Q: What are the target and the starting design, and how do they sit together?

A: The target is a Bacilli bacterium protein containing an MgtE magnesium transporter intracellular domain: MDIKKIIPFLDDESLNLLVDKALEGKISESELVYALPFLSQEHITKVYQAIVEKRITFKIEVLLPFMSEALVEDLYSKVINKETDIIDEAVILPFLKPDKIKSMFINYINKL

The starting design is a 74-residue helical minibinder: DAILEYLEEMRESVKEAVEFAVKEYGLNRDQIEKFLEGAKRSVKARIRSISDDPKYEKIIDEMAKEILKEVLSQ

The two are predicted to dock like this:
């Protein structure tokens, strides 16, 4: 079966199974990329967590355009606190909301 | 315009993500288009959280078209 051809037609529960198999290493990275546009935020969160926890190897830059604001903020926090080195912080900055960057800076400067 | 500057930075990062995906995972044209449709929806959602101005959706649509053209010309 050519899974890439059917991915656009899969329901959410079928995509859940696809993601579970991807996290078990049973789906190629190429097939996961083909699925990204159709994944829910819950699916994206699972993939994100697996990458950060090093359960799978996947270029997080490819995931970044699909990540929620909360996940982008979590990633940025981990990188600046040196909890992970999977991506350069400068690559993350364009995906953070300008108001969030301002509030993080203000919180930082006020604690000095 | 601070939102336009933000969008230009996002444009470059989305383009880099698509280029990585093509090079590392072998996306064909149809899959590049679908990738950009997903990224476009995500960028629109982020912009809607800070502005209701409808002009930005048009700018984001053109951004995706430009990225597709640039990626396919390589």
């Amino acid at each position: 079966m050519d899974i890439k051809k059917i991915i656009p037609f899969l329901d959410d529960e079928s995509l859940n199974l696809l993601v579970d198999k991807a996290l078990e290493g049973k789906i190629s990275e190429s097939e996961l990329v083909y699925a990204l546009p159709f994944l829910s935020q819950e699916h994206i969160t699972k993939v994100y967590q697996a990458i950060v926890e090093k359960r799978i190897t996947f270029k997080i830059e490819v995931l970044l355009p699909f990540m929620s604001e909360a996940l982008v903020e979590d990633l940025y926090s981990k990188v600046i606190n040196k909890e992970t080195d999977i991506i350069d912080e400068a690559v993350i900055l364009p995906f953070l909301k300008p108001d969030k960057i301002k509030s993080m800076f203000i919180n930082y400067i006020n604690k000095l | 315009d601070a939102i336009l500057e933000y969008l230009e930075e996002m444009r470059e990062s989305v383009k880099e993500a698509v280029e990585f995906a093509v090079k590392e995972y072998g996306l064909n044209r149809d899959q590049i288009e679908k990738f950009l449709e997903g990224a476009k929806r995500s960028v629109k959602a982020r912009i809607r959280s800070i502005s209701d101005d409808p002009k930005y959706e048009k700018i984001i649509d053109e951004m995706a078209k430009e990225i597709l053209k640039e990626v396919l010309s390589q």

It has no reliably placed position on the target. All structures and effects here come from a prediction model, not from measurement, and real binding may differ. Each mutant alters the binder and is compared with the parent, the best design so far.

Q: Take proline in place of Tyr6, arginine in place of Lys34 and tyrosine in place of Arg41. Is that a gain, a loss or neutral?

A: A predicted loss. Neither design docks convincingly, so contacts cannot explain it. Proline may disturb the first helix, but the two second-helix mutations could also contribute.

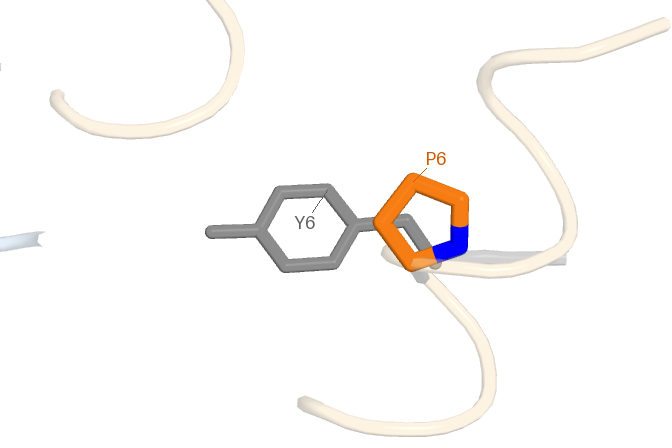
Proline in place of Tyr6, with the old binder laid onto the new pose and no target residue near enough to draw; close-ups show old side chains gray, new ones orange and target residues blue. The close-ups each come from a single predicted structure, whose polar contacts are dashed; the discussion ignores those that don't recur across predictions.

Q: Does aspartate in place of Ser42 leave binding intact?

A: No, it is predicted to impair binding. Aspartate adds a charge to the second helix, but without a dependable pose the cause stays open.

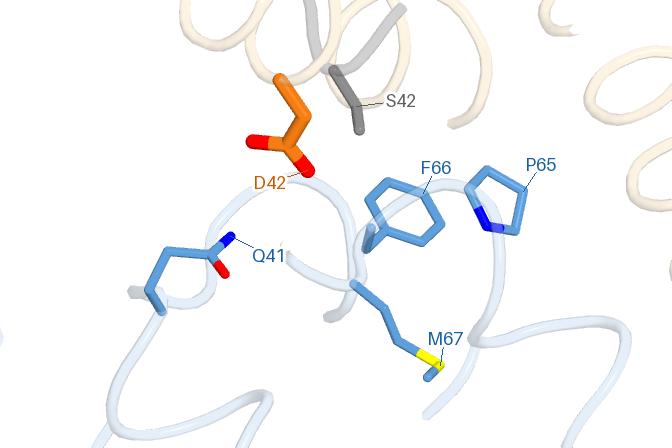
Aspartate in place of Ser42, with target Gln41, Pro65, Phe66 and Met67.

Q: With arginine in place of Glu16, does the binder hold on any differently?

A: Not really; predicted binding is about the same. The charge reverses on the first helix, and the binder still finds no settled position.

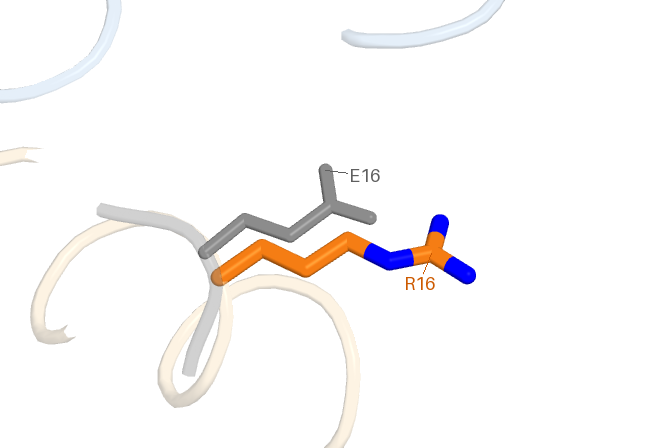
Arginine in place of Glu16, with no target residue near enough to draw.

Q: Do isoleucine in place of Glu9, methionine in place of Phe35 and serine in place of Gly38 help or harm?

A: They harm predicted binding. Both helices change and the placement remains uncertain, so no mutation can be singled out.

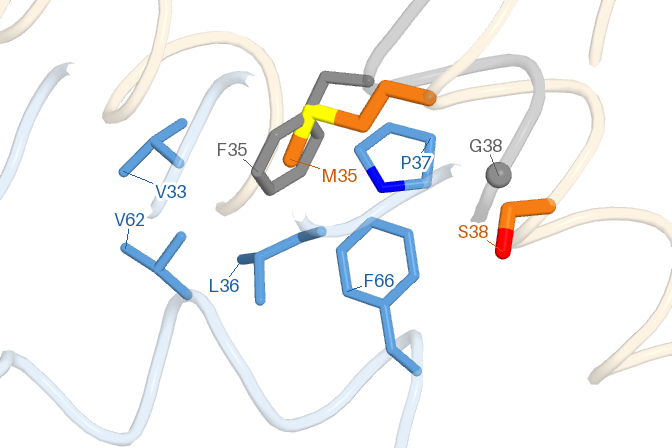
Methionine in place of Phe35 and serine in place of Gly38, with target Val33, Leu36, Pro37, Val62 and Phe66.

Q: Is the binder improved by glycine in place of Ser13?

A: It appears so, with a large predicted gain. The binder now docks in a defined way, with Gly13 on the first helix just grazing target Pro94 and Phe95. Removing the side chain probably lets the helix lie close enough for other residues to engage. This mutant becomes the parent.

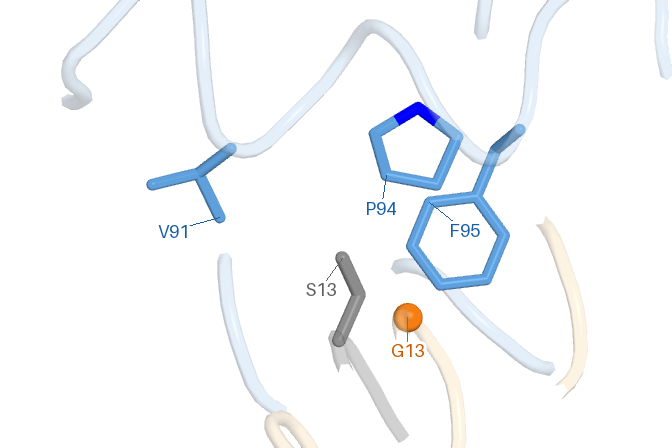
Glycine in place of Ser13, with target Val91, Pro94 and Phe95.

Q: Would leucine in place of Tyr6, glutamine in place of Gly13 and arginine in place of Tyr25 be a gain or a loss?

A: A large predicted loss, and the defined pose disappears. In the parent, Tyr6 lies against target Leu96, Lys97 and Pro98. Tyr25 rests on target Val33, Phe58 and Val62 and hydrogen-bonds to Glu29 and the Lys59 backbone. Both rings go while position 13 gains bulk, so the causes are entangled.

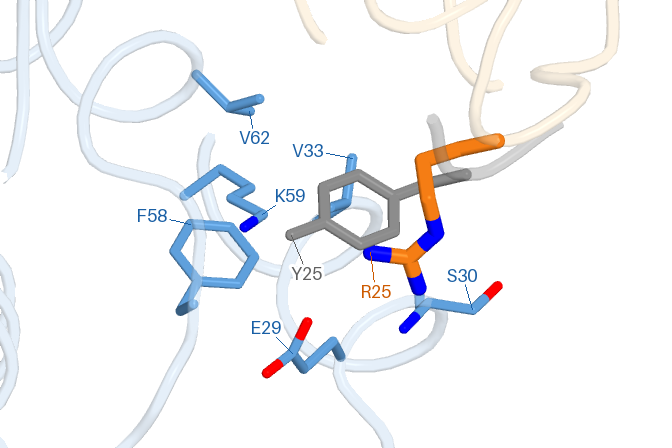
Arginine in place of Tyr25, laid onto the parent's pose, with target Glu29, Val33, Phe58, Lys59 and Val62.

Q: How would you label leucine in place of Tyr6 alone: gain, loss or neutral?

A: A large loss in predicted binding. This mutation is enough to unseat the binder. Leucine is hydrophobic too, but presumably lacks the reach and flat face that tyrosine lays against target Leu96, Lys97 and Pro98.

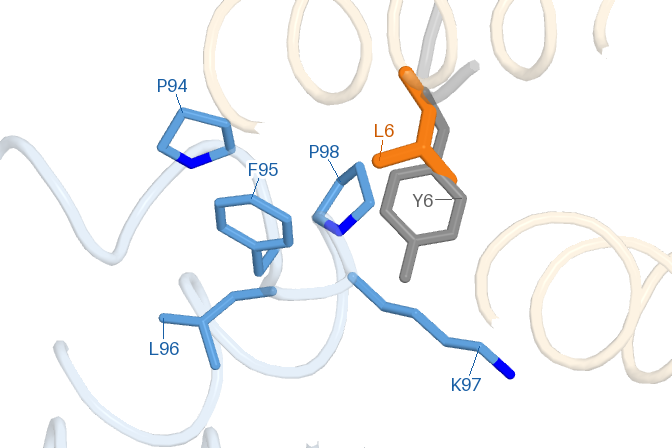
Leucine in place of Tyr6, with target Pro94 through Pro98.

Q: Does binding survive glutamate in place of Gly13, alanine in place of Phe20 and lysine in place of Arg46?

A: No, it is predicted to suffer badly, and no clear pose remains. Phe20 covers target Lys59, Glu61 and Val62 in the parent, while Arg46 hydrogen-bonds to the target backbone at Met67 and Phe95. Crowding at 13 and lost packing at 20 are plausible causes, though neither is isolated.

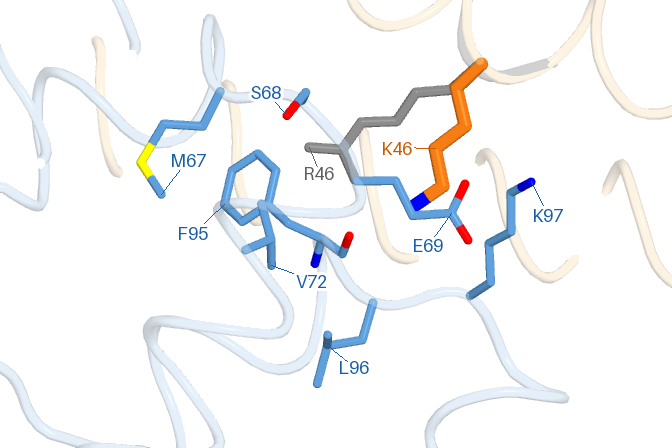
Lysine in place of Arg46, laid onto the parent's pose, with target Met67, Glu69, Phe95 and Lys97.

Q: Does the grip change with leucine in place of Tyr6, methionine in place of Ala17 and leucine in place of Gln31?

A: Yes, the modelled grip weakens greatly, and the docking becomes uncertain. The parent's Ala17 sits against target Pro65, and its Gln31 against target Tyr34. Since Leu6 alone unseats the binder, this says little about the other two mutations.

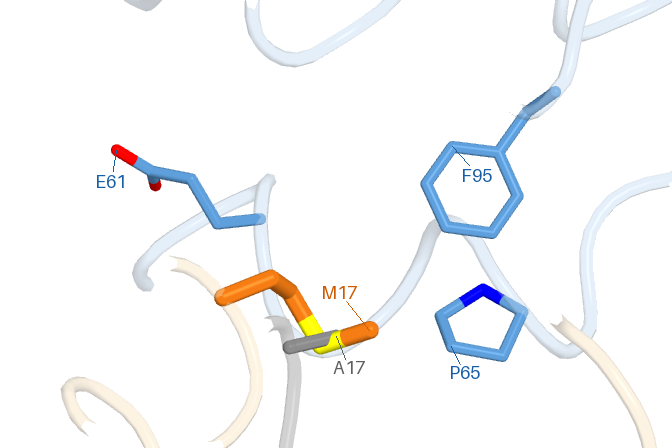
Methionine in place of Ala17, with target Glu61, Pro65 and Phe95.

Q: Plainly, do isoleucine in place of Glu9, lysine in place of Arg46 and lysine in place of Ile50 help or harm?

A: They do great harm to predicted binding. Ile9 still meets target Pro94. Lys46 keeps the bond to the target's Met67 backbone but drops the one to Phe95. Position 50 trades packing on target Lys97 for a salt bridge with Glu69, and binder Ser49 loses its hydrogen bond to Lys97. The new bridge seems not to repay those losses.

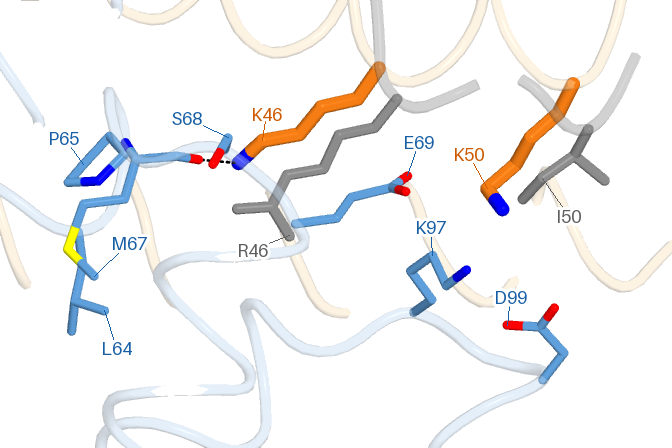
Lysine in place of both Arg46 and Ile50, with target Met67, Glu69 and Lys97.

Q: Does phenylalanine in place of Leu27 improve the binder?

A: It appears not; predicted binding worsens sharply. This loop residue keeps target Val33 and adds Tyr34, and binder Arg46 gains a bond to the target's Leu64 backbone. However, binder Phe20 leaves target Glu61, Ala21 leaves target Val62, and Asp30 loses its hydrogen bond to target Tyr34. The larger ring may lever the first helix out of position.

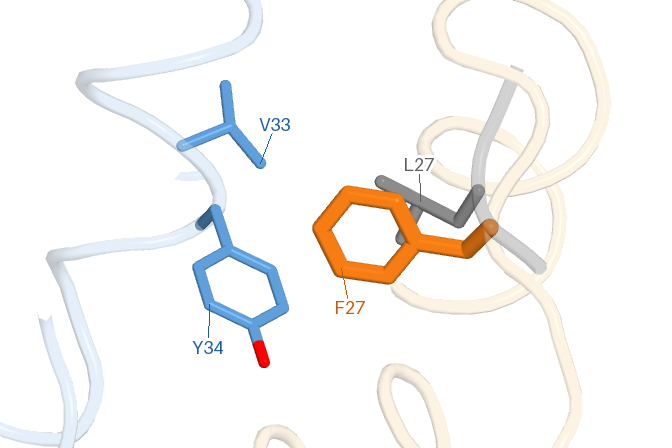
Phenylalanine in place of Leu27, with target Val33 and Tyr34.

Q: Would alanine in place of Glu9 with glutamate in place of Lys34 be a gain or a loss?

A: A predicted gain, making this the new parent. Ala9 keeps the contact with target Pro94, and Glu34 settles against target Phe38, where lysine only brushes Pro37 and Phe38. Binder Asp30 loses its bond to target Tyr34. A small nonpolar residue may suit the proline better than an acid, but either mutation could supply the gain.

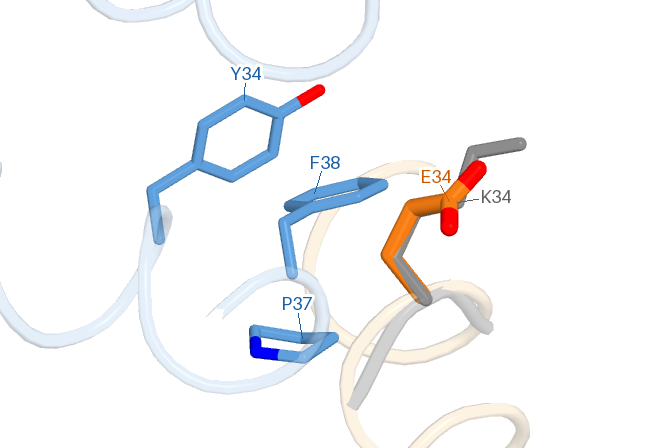
Glutamate in place of Lys34, with target Tyr34, Pro37 and Phe38.

Q: How do you label leucine in place of Ala9, phenylalanine in place of Gln31 and valine in place of Phe35?

A: A large predicted loss, with no trustworthy pose. The parent's Phe35 fills a hydrophobic patch formed by target Val62, Pro65 and Phe66, which valine probably cannot span. Extra bulk at 9 and 31, facing target Pro94 and Tyr34, may also matter.

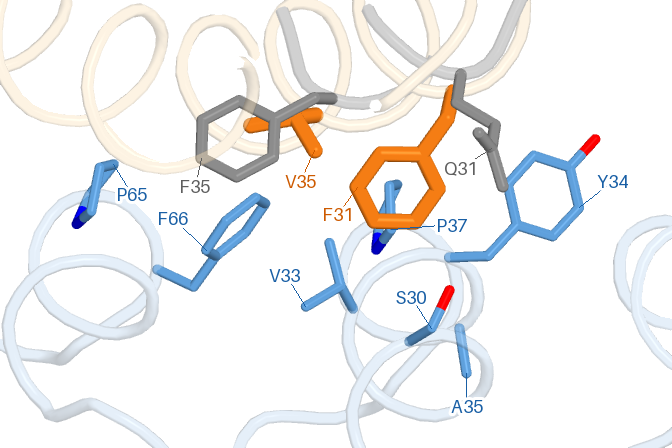
Valine in place of Phe35 and phenylalanine in place of Gln31, laid onto the parent's pose, with target Val33, Tyr34, Pro65 and Phe66.

Q: Does arginine in place of both Tyr6 and Glu16 leave binding intact?

A: No, predicted binding is impaired. Arg6 forms a salt bridge with target Glu69, bonds to the Leu96 backbone and still touches Lys97, but gives up Pro98. Binder Ala9 also leaves target Pro94. Position 16 has no lasting contact either way, so the missing ring is the likelier cause.

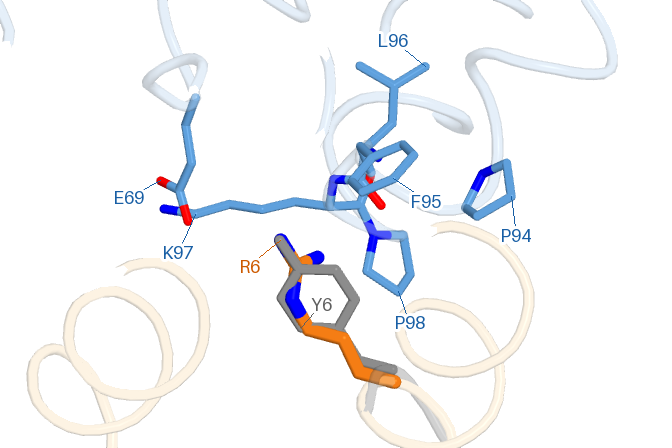
Arginine in place of Tyr6, with target Glu69, Leu96, Lys97 and Pro98.

Q: Does the binder hold on differently with arginine in place of Glu16, leucine in place of Phe20 and lysine in place of Arg46?

A: Yes, it is expected to hold on better, and this becomes the parent. Arg16 now forms a salt bridge with target Glu61 and lies against Val91, while Leu20 keeps phenylalanine's contacts. Lys46 retains the target's Met67 backbone and touches Glu69, but releases Leu64 and Phe95. Binder Tyr25 exchanges its bond to target Glu29 for one from its own backbone to Ser30.

The smaller Leu20 may give Arg16 room to reach Glu61. That is an inference, as Arg16 and Lys46 each appear in losing mutants too.

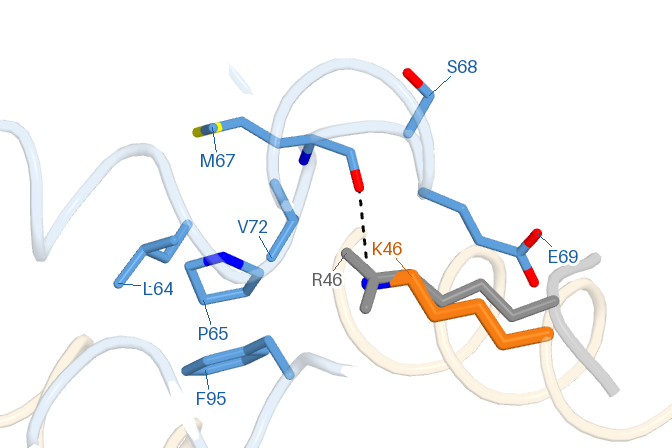
Lysine in place of Arg46, with target Leu64, Met67, Glu69 and Phe95.

Q: Do alanine in place of Val14 and tryptophan in place of Glu24 help or harm?

A: They harm, by prediction. Val14 nestles against target Pro65 and Phe95, which alanine scarcely reaches. Trp24 still touches target Lys59, but lacks the complementary charge. Binder Tyr25 returns from target Ser30 to Glu29, Leu20 leaves target Lys59, and the Arg16 salt bridge breaks, suggesting that the first helix shifts.

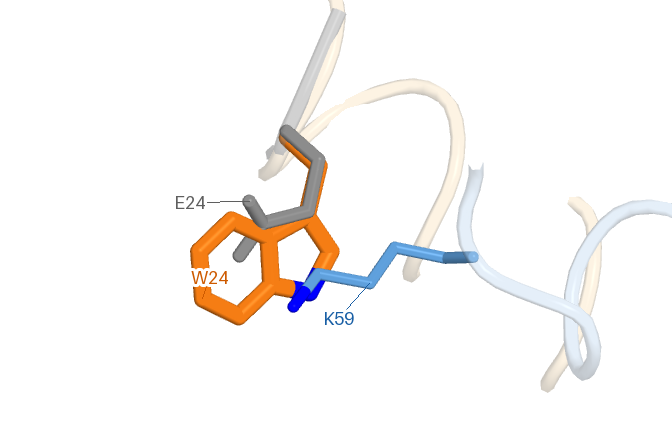
Tryptophan in place of Glu24, with target Lys59.

Q: Is the binder improved by isoleucine in place of Val14, isoleucine in place of Ala21 and tryptophan in place of Phe35?

A: It appears not; computed binding worsens. Ile14 keeps valine's partners, Ile21 adds target Val33, and Trp35 adds target Leu36. Yet the Arg16 salt bridge breaks, Ala17 leaves target Pro65, and Leu20 leaves target Val62. The combined bulk probably overfills the interface.

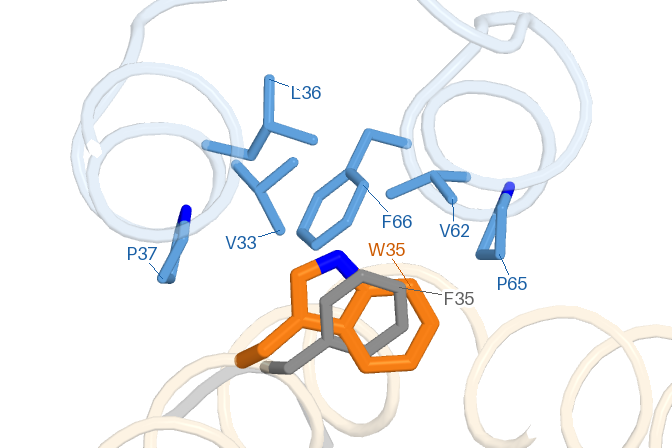
Tryptophan in place of Phe35, with target Val33, Leu36, Val62, Pro65 and Phe66.

Q: Would tryptophan in place of Tyr25 with valine in place of Arg41 be a gain or a loss?

A: A large predicted loss. Trp25 still packs around target Val33 and Phe58, but the hydrogen bonds to Ser30 and the Lys59 backbone vanish. Val41 cannot replace arginine's bond to the target's Pro37 backbone, and binder Leu27 slides from target Val33 to Tyr34. Lost polar anchoring at either position could be responsible.

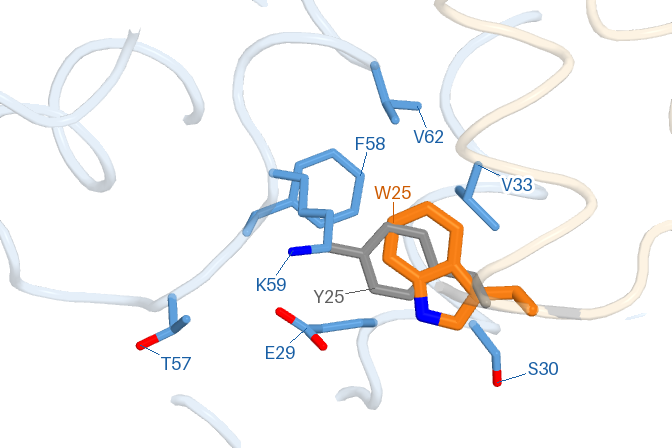
Tryptophan in place of Tyr25, with target Ser30, Val33, Phe58, Lys59 and Val62.

Q: Is methionine in place of Tyr25 a gain, a loss or neutral?

A: A predicted loss. Methionine keeps tyrosine's packing partners and adds target Val62, but both hydrogen bonds go. A new bond from the binder's Gly26 backbone to target Tyr34 seems not to compensate. Hydrophobic filling alone appears insufficient here.

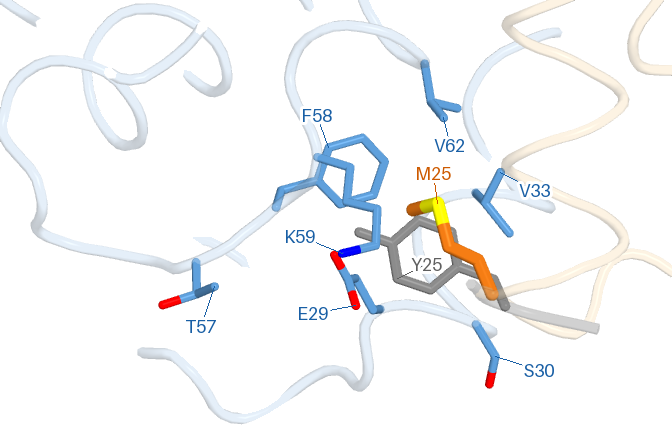
Methionine in place of Tyr25, with target Glu29, Ser30, Val33, Phe58 and Lys59.

Q: Which design is best overall?

A: The one carrying Ala9, Gly13, Arg16, Leu20, Glu34 and Lys46: DAILEYLEAMREGVKRAVELAVKEYGLNRDQIEEFLEGAKRSVKAKIRSISDDPKYEKIIDEMAKEILKEVLSQ

It has a confidently modelled interface and far better predicted binding than the start.

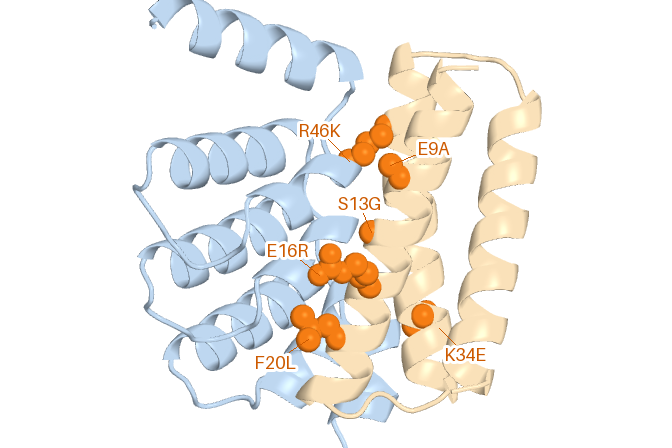
The whole final complex, with the target pale blue, the binder pale orange and side chains that differ from the start as orange spheres.

Q: What does this target want from a binder?

A: The predictions favor two helices fitted closely to a largely hydrophobic surface. Glycine at binder position 13, facing target Pro94 and Phe95, has the clearest support. Tyr6 supplies a ring for target Leu96 through Pro98, and Tyr25 combines packing near target Phe58 with hydrogen bonding.

With less direct evidence, they favor Phe35 against target Val33, Val62, Pro65 and Phe66, alanine at 9, 17 and 21, and mid-sized hydrophobic residues at 14, 20, 27 and 50. Polar links complete the fit: binder Arg16 pairs with target Glu61, Ser49 bonds to target Lys97, and Arg41, Ser42 and Lys46 bond to the target backbone at Pro37, Pro65 and Met67.

They argue against a side chain at 13, replacing either tyrosine, and extra bulk at 27 or in the core of the interface. A new salt bridge or wider packing is no assurance of better predicted binding when it displaces existing contacts.